Student: The target is PTS fructose transporter subunit IIA from Peptoniphilaceae: MAIITENGILLNQKFSNKKEVLRKLSELSVELGISSSKNEVFKSYVDRENEGLTGMMNNFAIPHAKSSSVKTAQILFIRNENDIEDWETLDESKVNLIISLLIPEDNNEEHLKLLANISRKLMNEENIEILKNAKTKDEILKLLSII

The starting nanobody, numbered sequentially along its chain, is: QVQLVESGGGLVQPGGSLRLSCAASGFTPADDFERTDGWFRQAPGQGLEAVAAIDVFYGSAYYADSVKGRFTISRDNSKNTLYLQMNSLRAEDTAVYYCAAISKLTRRFNVKWDYWGQGTLVTVSS

The predicted pose of the binder on its target:
Amino acid sequence: MAIITENGILLNQKFSNKKEVLRKLSELSVELGISSSKNEVFKSYVDRENEGLTGMMNNFAIPHAKSSSVKTAQILFIRNENDIEDWETLDESKVNLIISLLIPEDNNEEHLKLLANISRKLMNEENIEILKNAKTKDEILKLLSII
Amino acid sequence: QVQLVESGGGLVQPGGSLRLSCAASGFTPADDFERTDGWFRQAPGQGLEAVAAIDVFYGSAYYADSVKGRFTISRDNSKNTLYLQMNSLRAEDTAVYYCAAISKLTRRFNVKWDYWGQGTLVTVSS
Repeated sequence: MAIITENGILLNQKFSNKKEVLRKLSELSVELGISSSKNEVFKSYVDRENEGLTGMMNNFAIPHAKSSSVKTAQILFIRNENDIEDWETLDESKVNLIISLLIPEDNNEEHLKLLANISRKLMNEENIEILKNAKTKDEILKLLSII
Repeated sequence: QVQLVESGGGLVQPGGSLRLSCAASGFTPADDFERTDGWFRQAPGQGLEAVAAIDVFYGSAYYADSVKGRFTISRDNSKNTLYLQMNSLRAEDTAVYYCAAISKLTRRFNVKWDYWGQGTLVTVSS
């Protein structure tokens, strides 16, 4: 089961573009002890972006890194104050909510389960409104912990 | 051993309508979260032309300009079947229509599509 922690939730951020977000997620993964190499995690994020869209719908993106550098399956969350214009989406909405998956390389089953569960929650507009309007990290933790 | 099988082609008069179907097998439910289905066509003596695509799980559709407003792509996920509803048909819509799928999320036609059906002929003629 993937774990999300309060320290993995960043609110009120002002990132300008997708690459900045992916770099921050990679740095944070090492700072939190999830990953051993920020450069390998960043490469994994970028490689996944080149394989297909991670911008979904309702202002939301699910970037993911699958790497031998990742020690445990984890979720990181970023809420940006501004739209990130260079993050292409399925519905042409602008990304400002980011849920990132960090997956150990040898865990394909966990990867698909996490992606499916997160995608299902995010298709529910009530859940999107909670993530957009949450005033505390605890509200976000409660929503995302039951994956 | 993914298989895509088109049906529903035939002869139809200009201004008429036709619905194509594509039955898919060999995908798992998990594949649906990162899969796009599409329709392509090839008119006699022409190259392959994109028509429409739809992502399987989220249902976001996109169309080539030549068919916008006339064609509708859809899915019945319980039957794992892709549809193309073609209205206001014109002679230039005459082509072999191919169902295709790719194991990624994309809004672009000009990428490599992984799976292809064998095609169904649509003839628009008086």

All structures and binding outcomes here are computed rather than measured.

What happens with binder substitutions Phe57 to Gly and Tyr58 to Arg in CDR2? Phe57 touches target Ser119, while Tyr58 hydrogen-bonds to that serine and lies against Met56, Met57, Leu90 and Met123.

Tutor: Predicted affinity falls sharply, and no reliable binding pose emerges. Removing both rings and introducing a charge probably suits this largely nonpolar patch poorly. The starting design remains the incumbent.

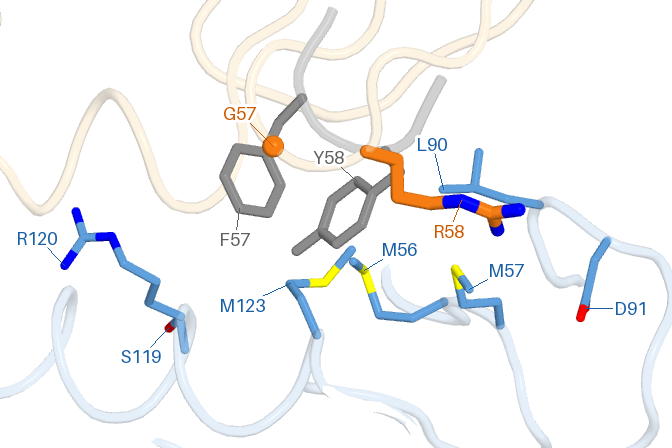
Phe57 to Gly and Tyr58 to Arg, with old side chains gray, new ones orange, and target residues including Met56, Ser119 and Met123 blue. Throughout, dashed lines are the polar contacts of just the one model drawn; the discussion ignores those that don't recur across predictions.

Student: What about Asp55 to Ala in CDR2, where the aspartate rests against target Leu90?

Tutor: This mutant far outperforms the start in silico and becomes the incumbent. Ala55 still touches Leu90, while binder Phe33 gains contact with target Ser119, and binder Phe57 with target Arg120. Alanine probably avoids the cost of stripping water from a charged group beside a leucine.

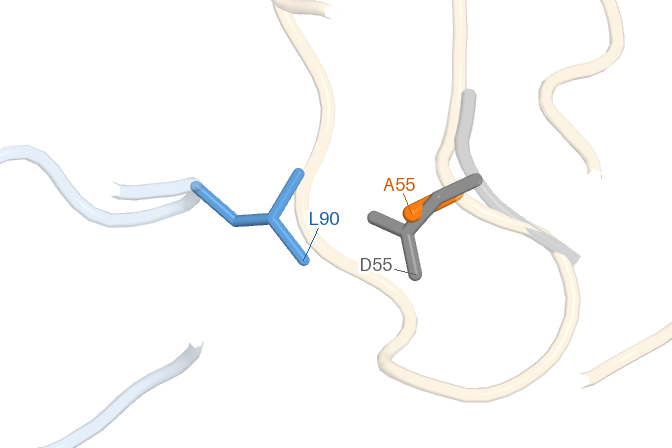
Asp55 to Ala beside target Leu90.

Student: And Phe33 to Met in CDR1, with Tyr58 to Trp? Phe33 meets target Leu115, Ala116 and Ser119; Tyr58 covers the methionine-rich patch.

Tutor: Predicted affinity rises, so both substitutions carry forward. Met33 touches only target Leu115. Trp58 gives up the Ser119 hydrogen bond but reaches target Phe60 and Ile62. Some other contacts disappear, including binder Ser60's hydrogen bond to the target's Leu90 backbone. Broader nonpolar packing may compensate, though neither substitution can be credited alone.

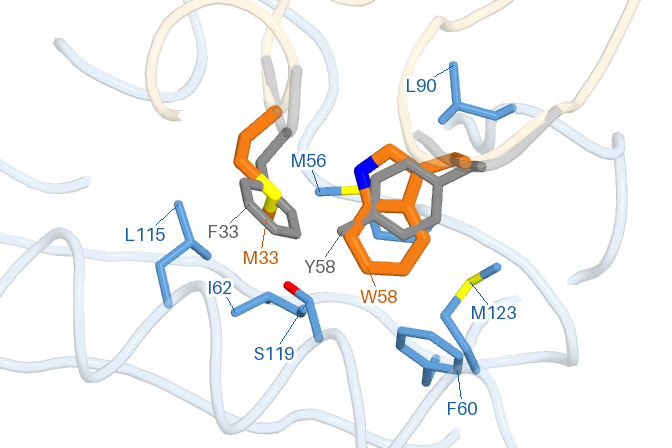
Phe33 to Met and Tyr58 to Trp, with target Phe60, Ile62 and Leu115.

Student: How do Phe57 to Tyr and Ser60 to Phe fare in CDR2? Phe57 contacts target Ser119 and Met123, and Ser60 contacts target Leu90.

Tutor: They underperform the incumbent badly in silico. Tyr57 keeps the same partners, and the new phenylalanine touches target Leu90 and Asp91. The contacts offer no clear explanation, though a ring at binder position 60 may crowd that loop.

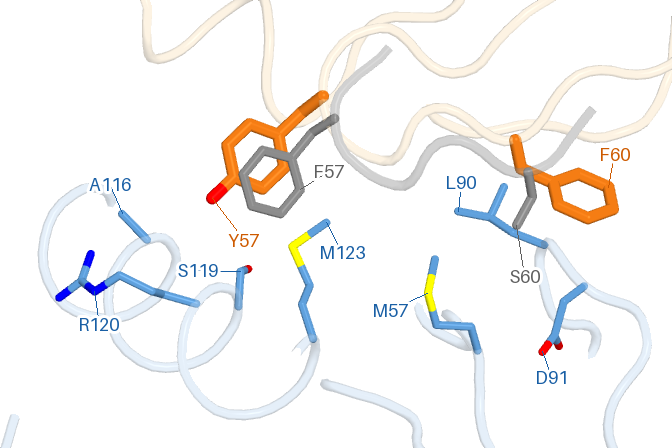
Phe57 to Tyr and Ser60 to Phe, with target Leu90, Asp91, Ser119 and Met123.

Student: In CDR3, Leu105 makes a backbone-to-backbone hydrogen bond with target Leu53 and touches Met56 and Leu90. Binder Arg107 hydrogen-bonds to the target's Leu90 backbone and forms a salt bridge with Glu92. What follows from Leu105 to Ile with Arg107 to Ile?

Tutor: A large fall in predicted affinity. Ile105 retains leucine's contacts and also nestles against target Leu53. Ile107 meets target Leu53, Glu88 and Leu90, but supplies neither of arginine's polar interactions. That loss is a plausible cause, although the altered branching at 105 may also cost something.

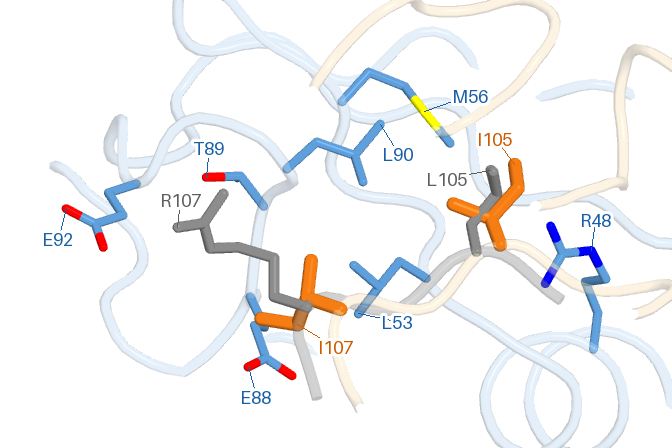
Leu105 to Ile and Arg107 to Ile, with target Leu53, Met56, Leu90 and Glu92.

Student: Suppose Trp58 to Tyr comes with Leu105 to Gly. Trp58 spans the target's methionine-rich patch, sharing Met56 and Leu90 with binder Leu105.

Tutor: The mutant underperforms by a wide margin in silico, with no dependable placement on the target. Glycine removes a nonpolar side chain and may loosen CDR3, but its effect cannot be separated from the tyrosine's.

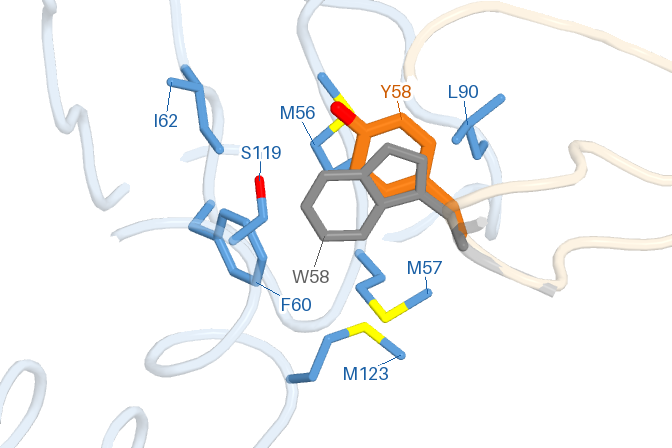
Trp58 to Tyr, laid onto the earlier design's pose, with target Met56, Phe60, Ile62 and Met123.

Student: What of Ala55 to Ile with Arg107 to Thr? Both old residues contact target Leu90, and the arginine also pairs with Glu92.

Tutor: Predicted affinity falls steeply, and the nanobody sits differently. Ile55 only grazes target Leu112, while binder Thr107 meets target Asn107. Extra bulk at 55, the missing arginine, or both may disfavor the original arrangement.

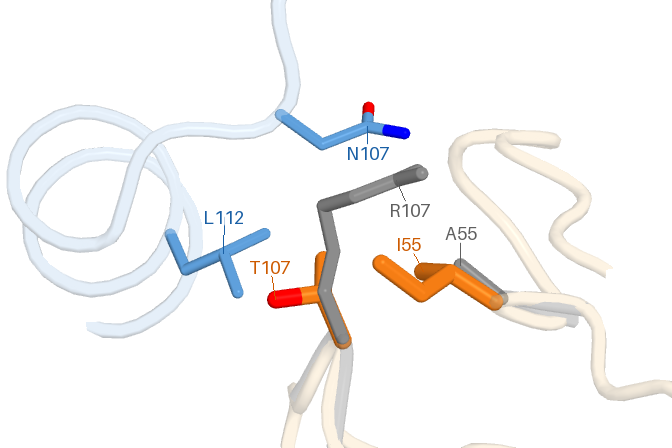
Ala55 to Ile and Arg107 to Thr near target Asn107 and Leu112, with the old binder laid onto the new pose.

Student: And Ala55 to Ile with Arg107 to Trp, replacing those same partners of target Leu90 and Glu92?

Tutor: This pair also greatly underperforms in silico, again in a changed pose. Ile55 touches target Leu112; Trp107 touches target Leu112 and Asn107, hydrogen-bonding to the latter's backbone. Since both mutants add Ile55 and remove Arg107, they cannot show which change matters more.

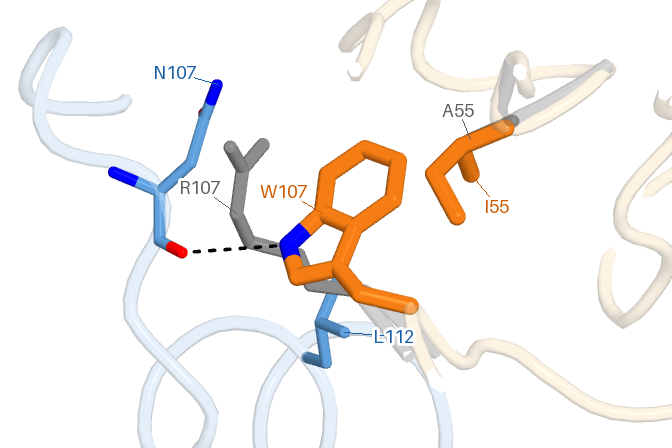
Ala55 to Ile and Arg107 to Trp near target Asn107 and Leu112, with the old binder laid onto the new pose.

Student: What does Ser60 to Ala do alone? The serine lies against target Leu90.

Tutor: Predicted affinity is essentially unchanged, and the incumbent stays. Alanine keeps that contact. The serine's hydrogen bond to Leu90 is already absent in the incumbent, which may explain why its hydroxyl is dispensable.

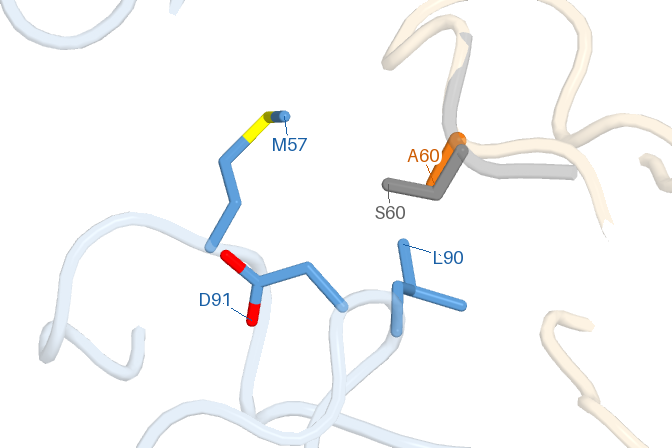
Ser60 to Ala, with target Met57, Leu90 and Asp91.

Student: How about Trp58 to Met with Leu105 to Trp? Both old side chains touch target Met56 and Leu90, and Trp58 extends across the surrounding patch.

Tutor: The fall in predicted affinity is large, and the pose is too uncertain to assign contacts. Methionine may not replace a broad ring at 58, and tryptophan may be too big at 105.

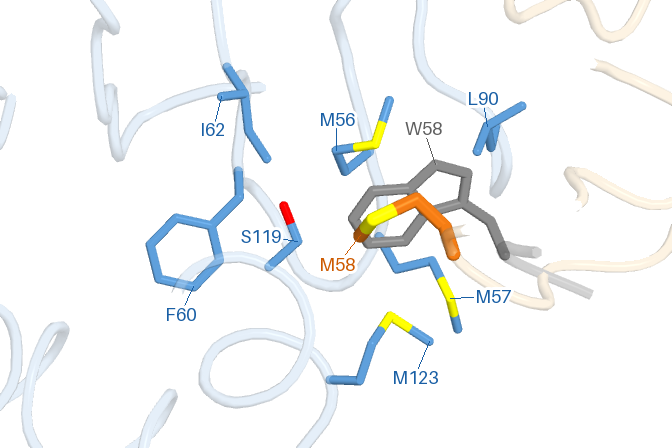
Trp58 to Met, with target Met56, Met57, Leu90 and Met123.

Student: And Ser60 to Tyr, at that serine's contact with target Leu90?

Tutor: It underperforms in silico. Tyr60 touches target Leu90 and Asp91, as phenylalanine does there. Being a single substitution, it strengthens the inference that a large ring fits poorly beside this loop.

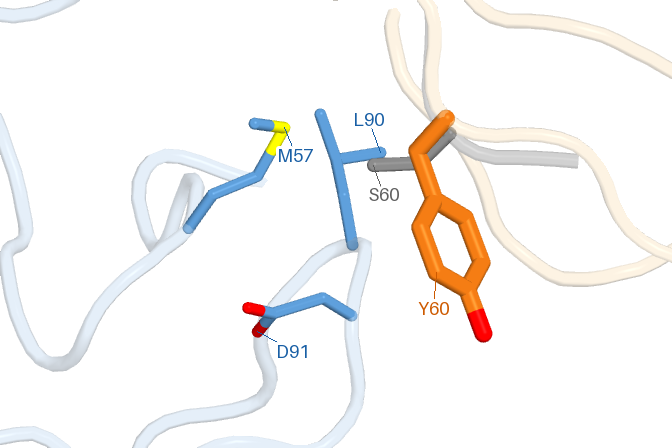
Ser60 to Tyr, with target Met57, Leu90 and Asp91.

Student: What if Trp58 to Tyr accompanies Ser60 to Val? Trp58 reaches across the target's methionines to Phe60 and Ile62, while binder Ser60 touches only Leu90.

Tutor: Predicted affinity rises, making this the incumbent. Tyr58 loses target Phe60 and Ile62 but recovers the Ser119 hydrogen bond. Val60 contacts target Met57, Leu90 and Asp91, and binder Phe57 picks up target Ala116 and Arg120. Valine may fill space without a ring's crowding, though the gain belongs to the pair.

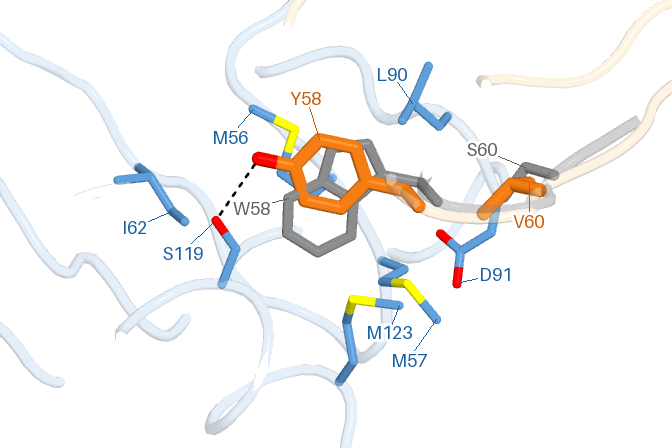
Trp58 to Tyr and Ser60 to Val, with target Met57, Leu90, Asp91 and Ser119.

Student: Binder Leu105 now touches target Met56 and keeps its backbone bond to Leu53. How does Leu105 to Val compare?

Tutor: The incumbent outperforms it in silico. Val105 preserves both interactions and adds packing against target Leu53 and Leu90, while binder Lys104 loses target Gly52. Valine branches closer to the backbone and may shift the loop, so additional contacts need not mean a better fit.

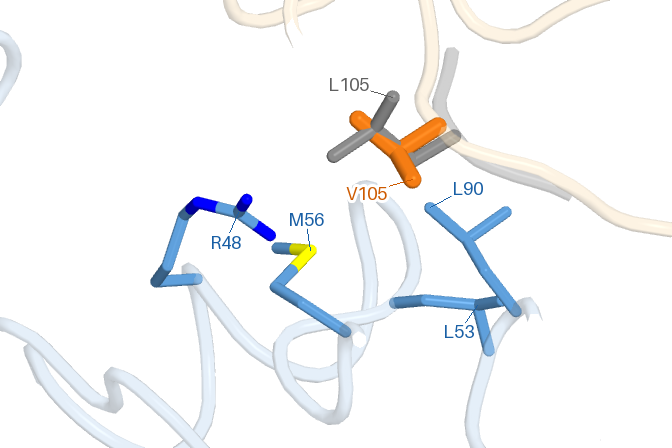
Leu105 to Val, with target Leu53, Met56 and Leu90.

Student: And Lys104 to Arg next door, where lysine rests on target Gly52?

Tutor: Predicted affinity holds about level, so lysine stays. Arg104 merely brushes target Asn50, Glu51 and Gly52, suggesting that either long, positive side chain serves at this light contact.

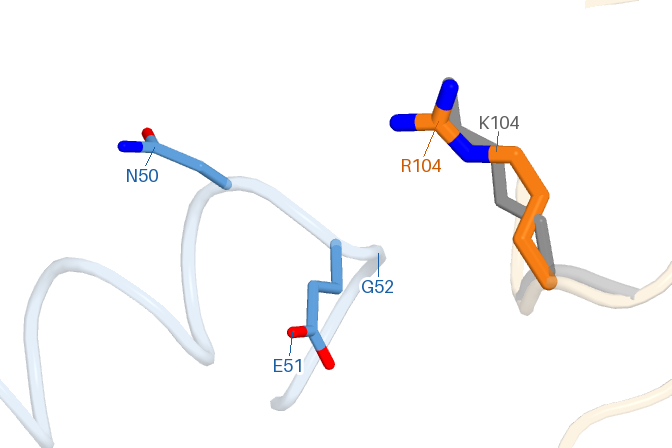
Lys104 to Arg, with target Asn50, Glu51 and Gly52.

Student: What about Tyr58 to Leu with Arg108 to His? Tyr58 covers the methionine-rich patch and bonds to target Ser119; Arg108, in CDR3, forms a salt bridge with target Glu88.

Tutor: The mutant underperforms heavily in silico. Leu58 retains only target Met56 and Met123, and His108 hydrogen-bonds to Glu88 in place of the salt bridge. Binder Met33 and Leu105 gain target Leu112 and Leu90, respectively, but reduced coverage, the lost charge pair, or both probably outweigh that.

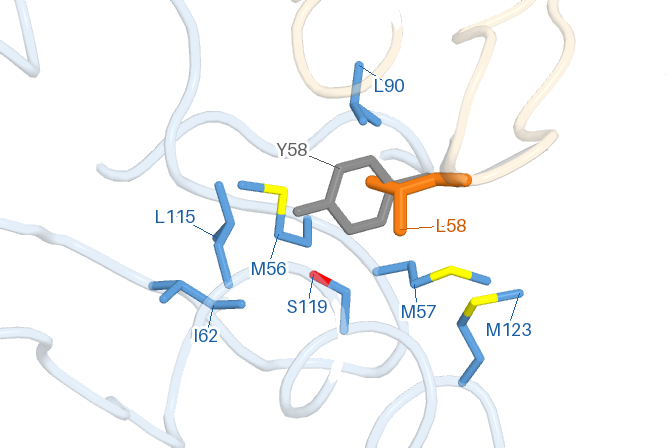
Tyr58 to Leu, with target Met56, Leu90, Ser119 and Met123.

Student: Which design comes out best overall?

Tutor: The one carrying Phe33 to Met, Asp55 to Ala and Ser60 to Val, with tyrosine back at 58. It far outperforms the start in silico and has a confidently predicted interface: QVQLVESGGGLVQPGGSLRLSCAASGFTPADDMERTDGWFRQAPGQGLEAVAAIAVFYGVAYYADSVKGRFTISRDNSKNTLYLQMNSLRAEDTAVYYCAAISKLTRRFNVKWDYWGQGTLVTVSS

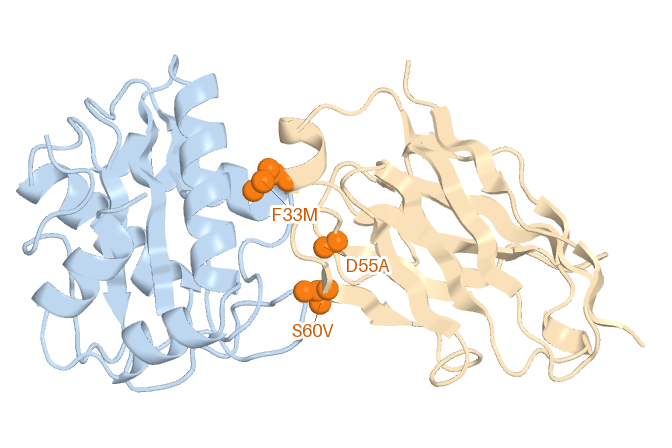
The whole final complex, with the target pale blue, the binder pale orange and side chains that differ from the start as orange spheres.

Student: So what does this target want from a binder?

Tutor: The predictions favor compact, nonpolar residues beside target Leu90: alanine at binder position 55, the clearest single gain, and valine at 60, supported only alongside Tyr58. They favor aromatic rings at binder 57 and 58, together covering the target's methionines and the helix around Ser119, and leucine at binder 105, with its backbone bonded to target Leu53.

Around that core, binder Arg107 and Arg108 pair with target Glu92 and Glu88, although neither is varied alone. In CDR1, Met33 lies against target Leu115 and Ala116, and binder Glu34, never varied, pairs with target Arg48.

The predictions disfavor aspartate at binder 55, a large ring at 60 and valine at 105. Paired substitutions also caution against enlarging 55, removing the rings at 57 and 58, or giving up either arginine's salt bridge.